Editing a nanobody against an ImmA/IrrE metallo-endopeptidase

The surface this nanobody covers is mostly helical and rich in aspartate and glutamate, with an acidic loop that carries a tryptophan and a small patch of hydrophobic side chains. It belongs to an ImmA/IrrE family metallo-endopeptidase from Timonella senegalensis.

The target sequence, which may be a single domain of the protein: MHNLLAHAASLGCRVYFFPMPDDWEGYFDSSDAIVINSRMTEPYQREVLAHELGHAWHGHDWRHPHDQERDERQADLYAARLLISPTEYALAEAICEHPAAIARELAISTDLVTIWQDWLHRQRIPA

The starting nanobody: EVQLVESGGGLVQTGDSLRLSCAASGSVSIRHGAAWFRQAPGKQRELVARVRLFGRTEYADFAKVRFTISRDTAKQTVYLQMSSLRPEDTAVYYCAVLQGGQYYWGQGTQVTVSS

This is the structural model for those sequences.
Amino acid sequence: MHNLLAHAASLGCRVYFFPMPDDWEGYFDSSDAIVINSRMTEPYQREVLAHELGHAWHGHDWRHPHDQERDERQADLYAARLLISPTEYALAEAICEHPAAIARELAISTDLVTIWQDWLHRQRIPA
Amino acid sequence: EVQLVESGGGLVQTGDSLRLSCAASGSVSIRHGAAWFRQAPGKQRELVARVRLFGRTEYADFAKVRFTISRDTAKQTVYLQMSSLRPEDTAVYYCAVLQGGQYYWGQGTQVTVSS
């Protein structure tokens, strides 16, 4: 959590942890505030915060979206790259290359590993 | 303009299975999460299942064993696989997405389970 809050500060964002209804995870206000549901587990709070930081970094505005799916895809990738260290990933992959096993080793959701692997594959294959 | 479109409902018998689908438009994304709700006549709308950011799932107690939520983000489609259907599952089933601080709802699809 500490590193993510430092990253938020570097983007000029304030992060608020507040109890919210169960169906809410968090959001970026399209300006300089991120709200995270404090009722979630701390590991999940980190994943949601990393996703909202992706919206902040890209300057997404939910009120005037060009393409919501693209905006969400960009935020997902940003979260994966922020949460996954290439060094730690390589060590986890050396133990077992299955995405679910890597996710357990890194203590993150399996979808984040898949997002990161897809990004890594594109970096290795020329366009 | 319609942002979410449910399909796959119908009349079936007790014990049957159904698969509901919900297609999202490009102006609405299921990546942050999506849910299925249902409403029987004269009853309050209730959560059936939810898929959250990065694929985490949640189920109402009545759905935990018999229903499975899933999604295909490439197709922007959310599914509800319903098994061992019972007459008390009869309801209008709604797809929902929470985006930008507000819910977007589909028109609903009717599921009717006969004895």

Residues are numbered sequentially along each chain, not by an antibody scheme. At the start, the nanobody's CDR1 loop faces target glutamates including E52, E69 and E72. CDR2 lies against the target helix carrying Y44, V48 and H51, and CDR3 reaches target D23, W24 and Q68.

All structures and binding effects here come from computation and have yet to be checked by experiment. Each step makes one edit to the template, meaning the best nanobody so far, and is judged against it.

1. Y103P puts proline in place of a CDR3 tyrosine that hydrogen bonds to target D23. Computed binding goes down sharply. The variant has no reliable pose, so its contacts cannot be read, but proline removes the hydroxyl and may also distort the loop's backbone.

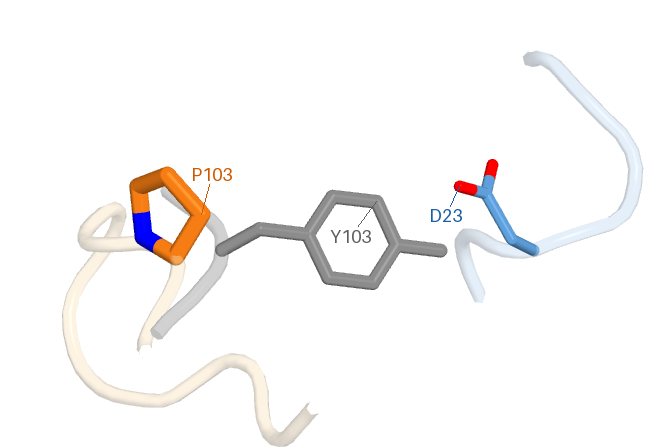
Y103P laid onto the template's pose near target D23, with the old side chain in gray, the new one in orange and target residues in blue. Only one of the repeated predictions is pictured each time, with dashes for its possible hydrogen bonds; the description keeps to bonds found in a majority of the models.

2. R52V replaces a CDR2 arginine that forms a salt bridge with target E25, hydrogen bonds to the backbone of D22 and rests against Y44. The variant ranks worse, and its placement on the target is uncertain. Valine probably lacks the reach and charge to engage this acidic loop.

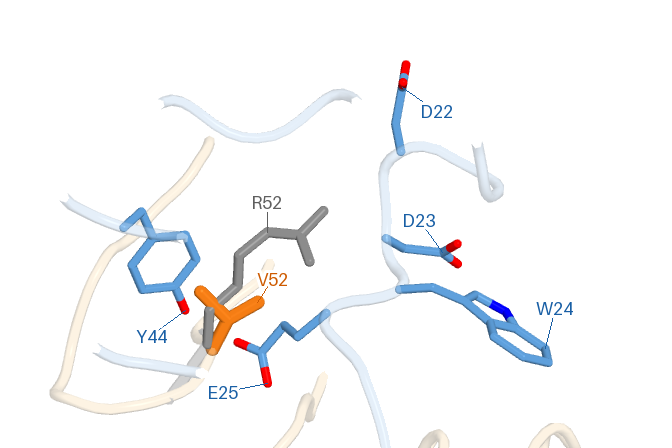
R52V with target D22, D23, W24, E25 and Y44.

3. In CDR1, H32Y changes a histidine that hydrogen bonds to target E25 and E52 and touches H51 and E72. The edit is computed to be strongly unfavorable. No dependable pose emerges, perhaps because a larger, neutral ring fits poorly among these carboxylates.

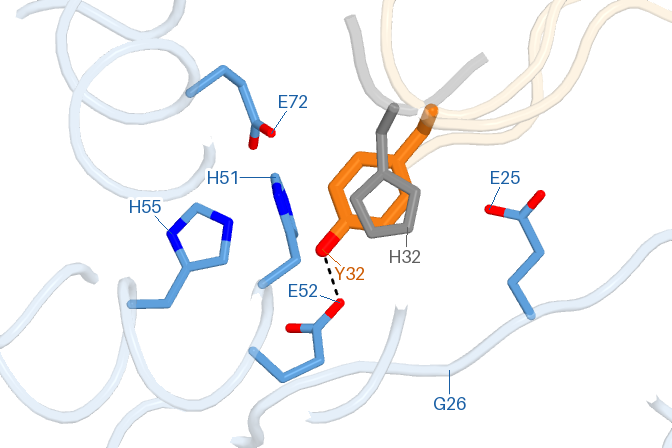
H32Y among target E25, H51, E52 and E72.

4. R52F puts an aromatic ring in place of the arginine that contacts target D22, E25 and Y44. Predicted binding is greatly reduced, and the complex cannot be modelled with confidence. Taken with valine, this suggests that hydrophobic bulk is no substitute for a charged hydrogen bond donor here.

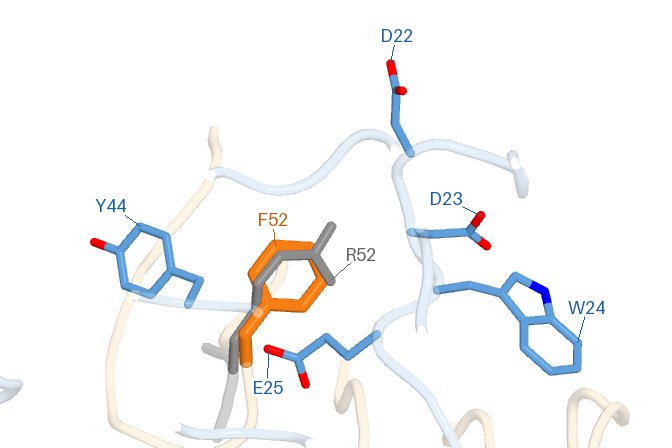
R52F beside target residues D22 to E25 and Y44.

5. H32R exchanges the histidine bonded to target E25 and E52 for arginine. This design ranks better and becomes the template. The arginine forms salt bridges with target E52 and E72, and hydrogen bonds to H51 and the backbone of G26. A flexible side chain with a positive tip likely suits this acidic cluster better than a short, mostly neutral histidine.

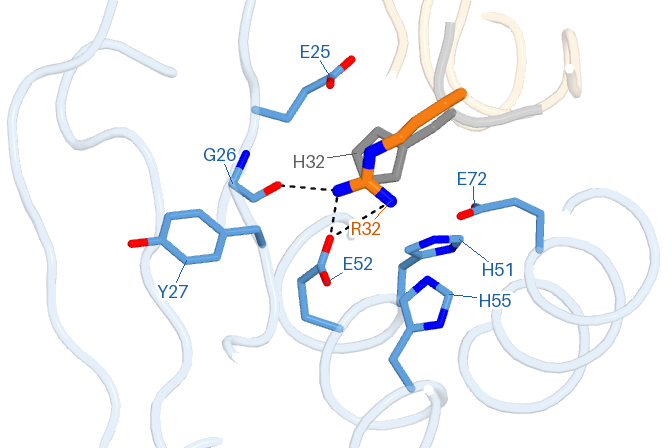
H32R with target E25, G26, H51, E52 and E72.

6. F54K edits a CDR2 phenylalanine nestled against target A79, L112 and I115, as well as E47, H51 and D76. The result is far inferior by the score, with no trustworthy pose. Although acids are nearby, the site probably depends on a broad nonpolar group covering the hydrophobic patch, where burying a charge would be costly.

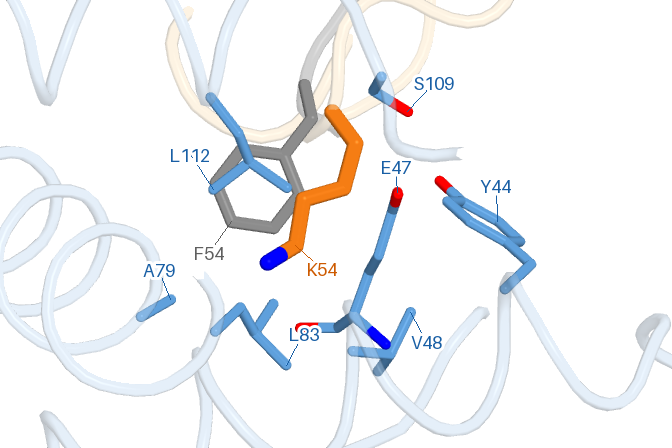
F54K laid onto the template's pose, with target E47, V48, A79 and L112.

7. R52S shortens the CDR2 arginine, which in the current template bonds to the backbone of target D22 and leans on D23. Computed binding drops steeply, and the variant's position is unresolved. Polarity alone seems insufficient, since serine is uncharged and probably too short to reach the loop.

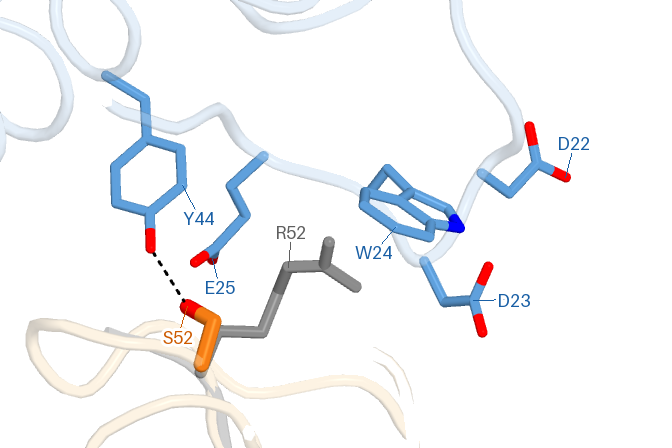
R52S near target D22, D23, E25 and Y44.

8. S29K lengthens a CDR1 serine that hydrogen bonds to target E69 and sits against Q68 and E72. It ranks far worse. There is no convincing pose to inspect, but the serine may lie so close to the helix that lysine has no room, however suitable its charge looks.

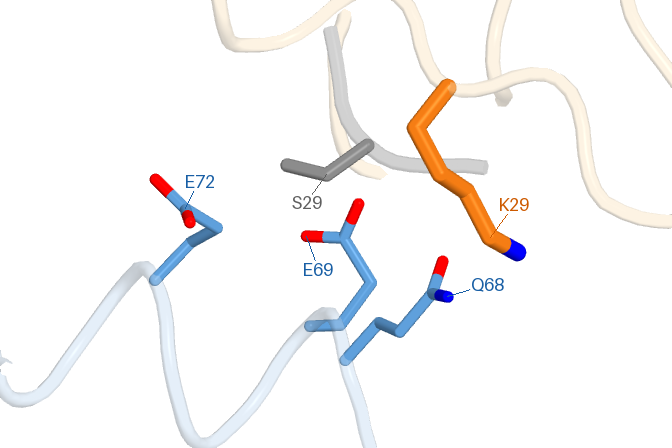
S29K next to target Q68, E69 and E72.

9. G33T adds a side chain to a CDR1 glycine that has no consistent contact with the target. Predicted binding is greatly improved, and the edit joins H32R in the template. The threonine hydrogen bonds to target E25 and the backbone of D23, and nanobody R50 now touches D23 too. Meanwhile, nanobody R32 loses its salt bridge to target E72, nanobody R71 its salt bridge to target D111, and nanobody R56 its hydrogen bond to target S109. A better hold on the acidic loop apparently outweighs these losses, and replacing glycine may also steady CDR1.

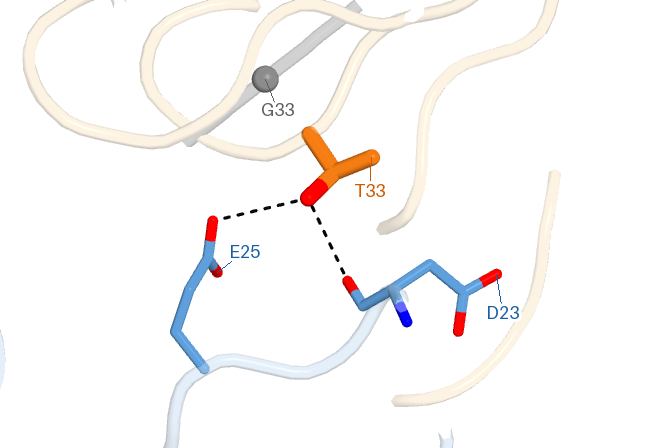
G33T with target D23 and E25.

10. L98G removes the CDR3 side chain that lies against target D23 and W24. This is computed to be highly unfavorable. Glycine makes no lasting contact, and nanobody T33, R50 and R52 each lose an interaction with target D23, although nanobody R32 regains its salt bridge to target E72. The leucine may help seat the acidic loop against the rest of the nanobody.

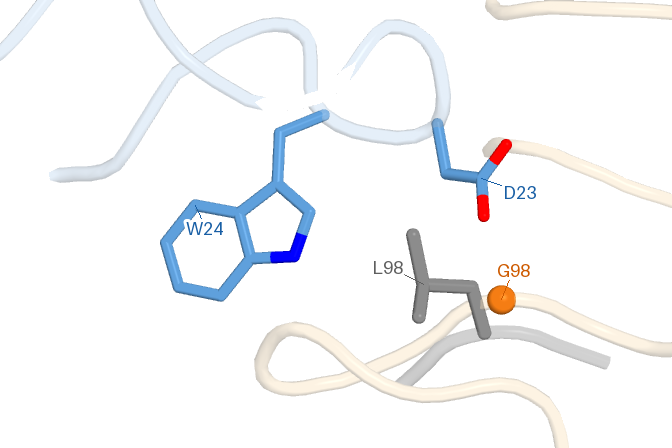
L98G beside target D23 and W24.

11. V28K changes a CDR1 valine that only grazes target Q68 and E69. Predicted binding is essentially unchanged, so the template keeps valine. Lysine is just as marginal a contact. Nanobody S27 gains backbone hydrogen bonds with target Q68 and E69 and touches D67, while nanobody Q99 loses contact with target Q68. These shifts appear to bring no net benefit.

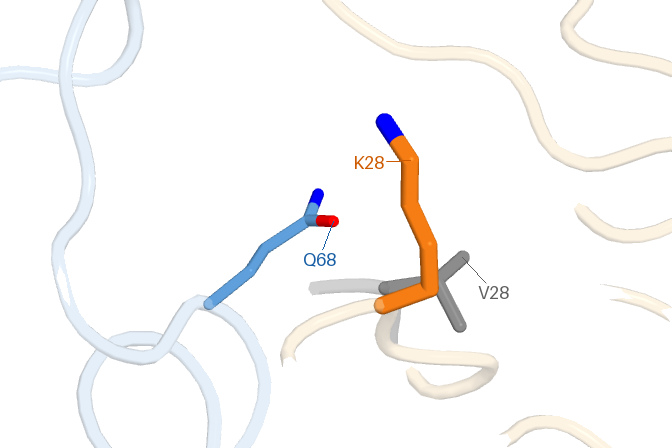
V28K near target Q68.

12. R32Y replaces the arginine that now pairs with target E25 and E52, bonds to the backbone of G26 and touches E72. Computed binding falls a long way, and no clear pose is found. Tyrosine has now fared poorly against both histidine and arginine, which supports the idea that its rigid, neutral ring does not suit the acidic cluster.

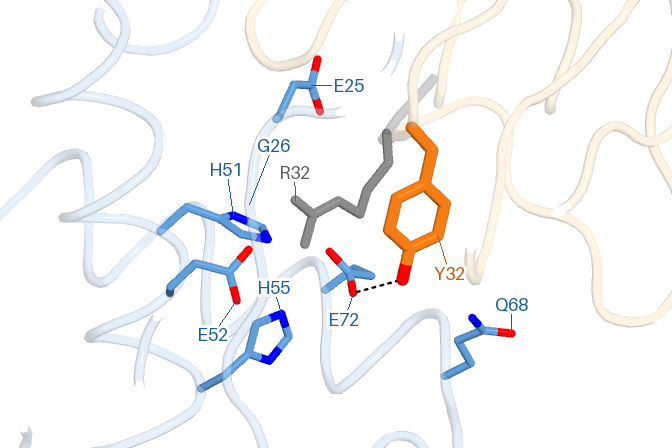
R32Y among target E25, G26, H51, E52 and E72.

13. R31K swaps one positive residue for another in CDR1, where the arginine forms salt bridges with target E69 and D76 and lies along E72 and R73. The variant ranks much worse and cannot be placed reliably. Arginine's broad guanidinium group may be needed to span acids about two helical turns apart, which lysine's single amine would struggle to do.

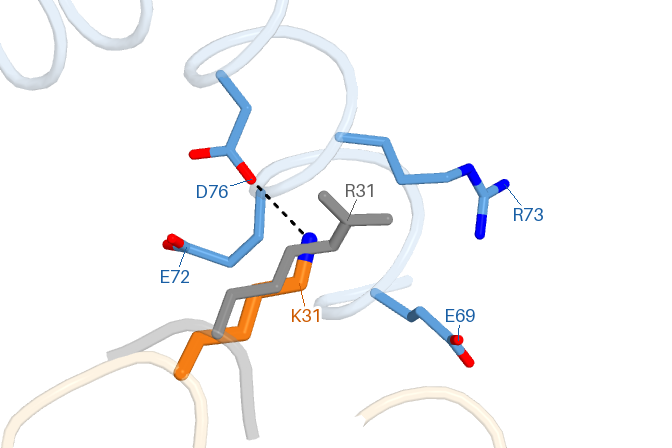
R31K with target E69, E72, R73 and D76.

14. R52K makes the same swap in CDR2, where the arginine now bonds to the backbones of target D22 and D23, pairs with E25 and touches Y44. Computed binding goes up, and the edit is carried into the template. Lysine keeps only the hydrogen bond to the backbone of target D22, so the contacts do not explain the gain. Unlike valine, phenylalanine and serine, it preserves a long, positive side chain, and its slimmer tip may be easier to accommodate.

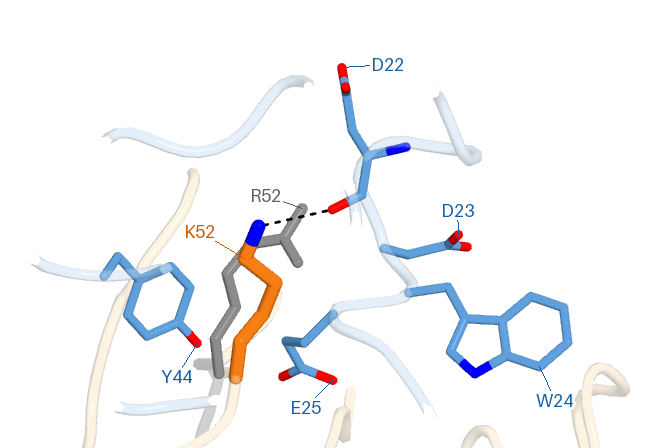
R52K alongside target D22, D23, E25 and Y44.

15. L98G is applied to the new template, in which the leucine still rests on target D23 and W24. The variant is inferior by the score. Glycine again has no stable contact, and nanobody L53 loses its packing against target E25. The likely cost is leaving the target's loop and its tryptophan less well covered.

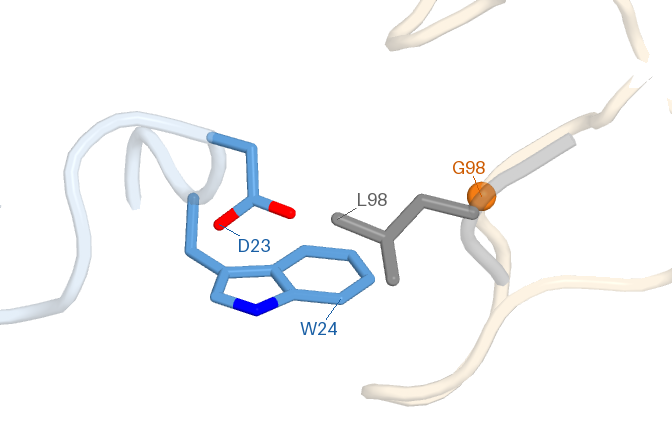
L98G in the K52 template, with target D23 and W24.

16. V28Y puts a large ring in place of the valine that brushes target Q68 and E69. The design ranks about level with the template and is not adopted. Tyrosine also just skims these residues. Nanobody S27 gains backbone bonds to both and nanobody S29 packs against target E69, while nanobody Q99 parts from target Q68. Position 28 seems too peripheral for its side chain to matter much.

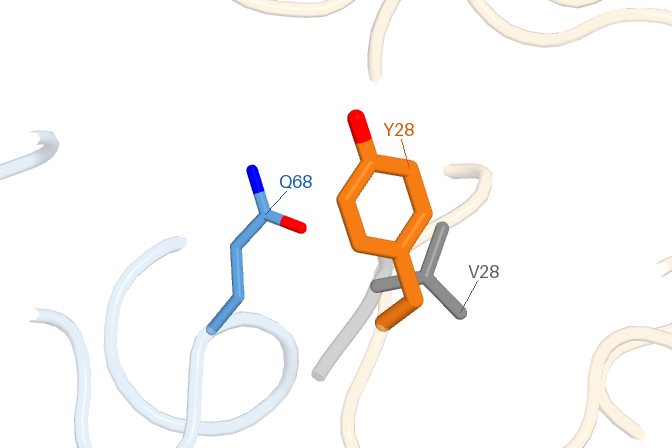
V28Y near target Q68.

17. L53N changes a CDR2 leucine that sits against target E25, V48 and H51 while its backbone bonds to E25 and Y44. Predicted binding is reduced. Asparagine keeps the backbone bonds and the contact with target E25 but loses V48 and H51, and nanobody R32 loses its salt bridge to target E25. The two side chains are similar in size, so leucine's nonpolar surface is probably what counts.

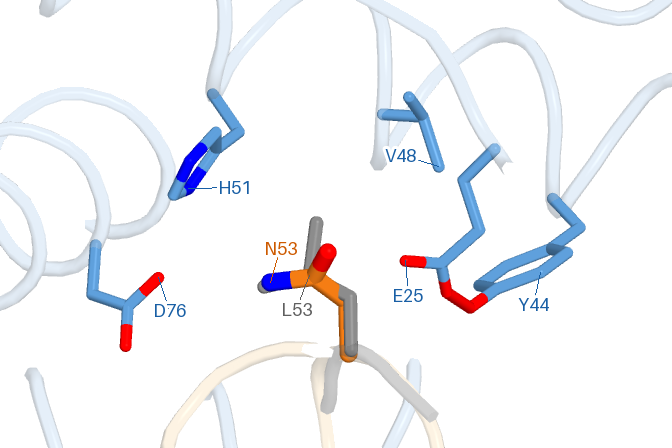
L53N with target E25, Y44, V48 and H51.

18. L98K introduces a charge at the CDR3 leucine that contacts target D23 and W24. Computed binding holds about steady, and leucine stays in the template. Lysine keeps both contacts and adds a salt bridge to target D23. Its hydrocarbon stem seems to supply the packing that glycine could not, while the salt bridge may do little more than repay the cost of shedding water.

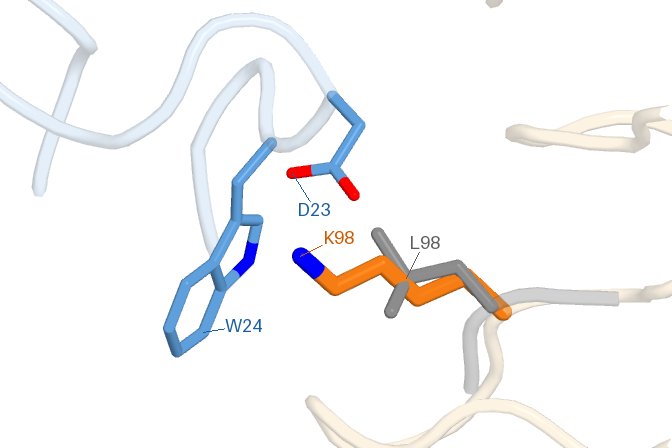
L98K beside target D23 and W24.

The best design is the template from step 14, carrying H32R, G33T and R52K. It ranks far better than the starting nanobody, and its interface is predicted with confidence.

Its sequence: EVQLVESGGGLVQTGDSLRLSCAASGSVSIRRTAAWFRQAPGKQRELVARVKLFGRTEYADFAKVRFTISRDTAKQTVYLQMSSLRPEDTAVYYCAVLQGGQYYWGQGTQVTVSS

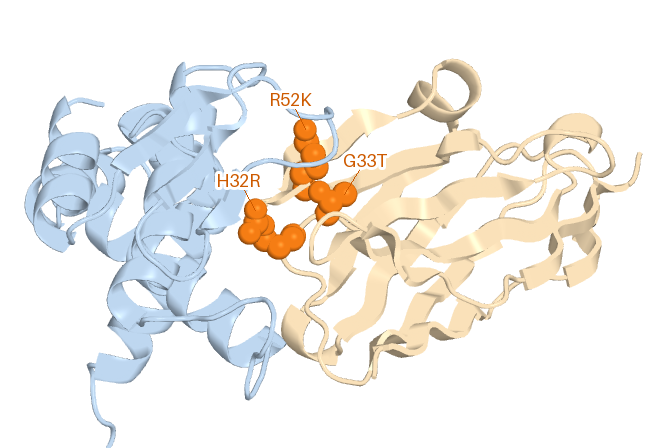
The final complex, with the target in pale blue, the nanobody in pale orange and the side chains from H32R, G33T and R52K as orange spheres.

The predictions favor a binder that meets this acidic surface with positive side chains of particular shapes. In CDR1, that means arginine at 31 for target E69 and D76, and arginine at 32 for target E25 and E52. Threonine at 33, which bonds to the backbone of target D23, gives the largest computed gain. Position 52 in CDR2 favors a long, positive side chain, with lysine ahead of arginine once R32 and T33 are in place.

The predictions also favor keeping the nonpolar contacts: nanobody L53 against target V48 and H51, and nanobody F54 against target L112 and I115. Position 98 needs enough side chain to cover target D23 and W24, and leucine and lysine serve about equally. Position 28 tolerates lysine or tyrosine without benefit.

The edits to avoid are tyrosine at 32, lysine at 31, the uncharged residues tried at 52, asparagine at 53, glycine at 98 and proline in place of Y103. Extra positive charge is no general recipe, even on so acidic a target: lysine is computed to be strongly unfavorable in place of either the nanobody's small S29 or its hydrophobic F54.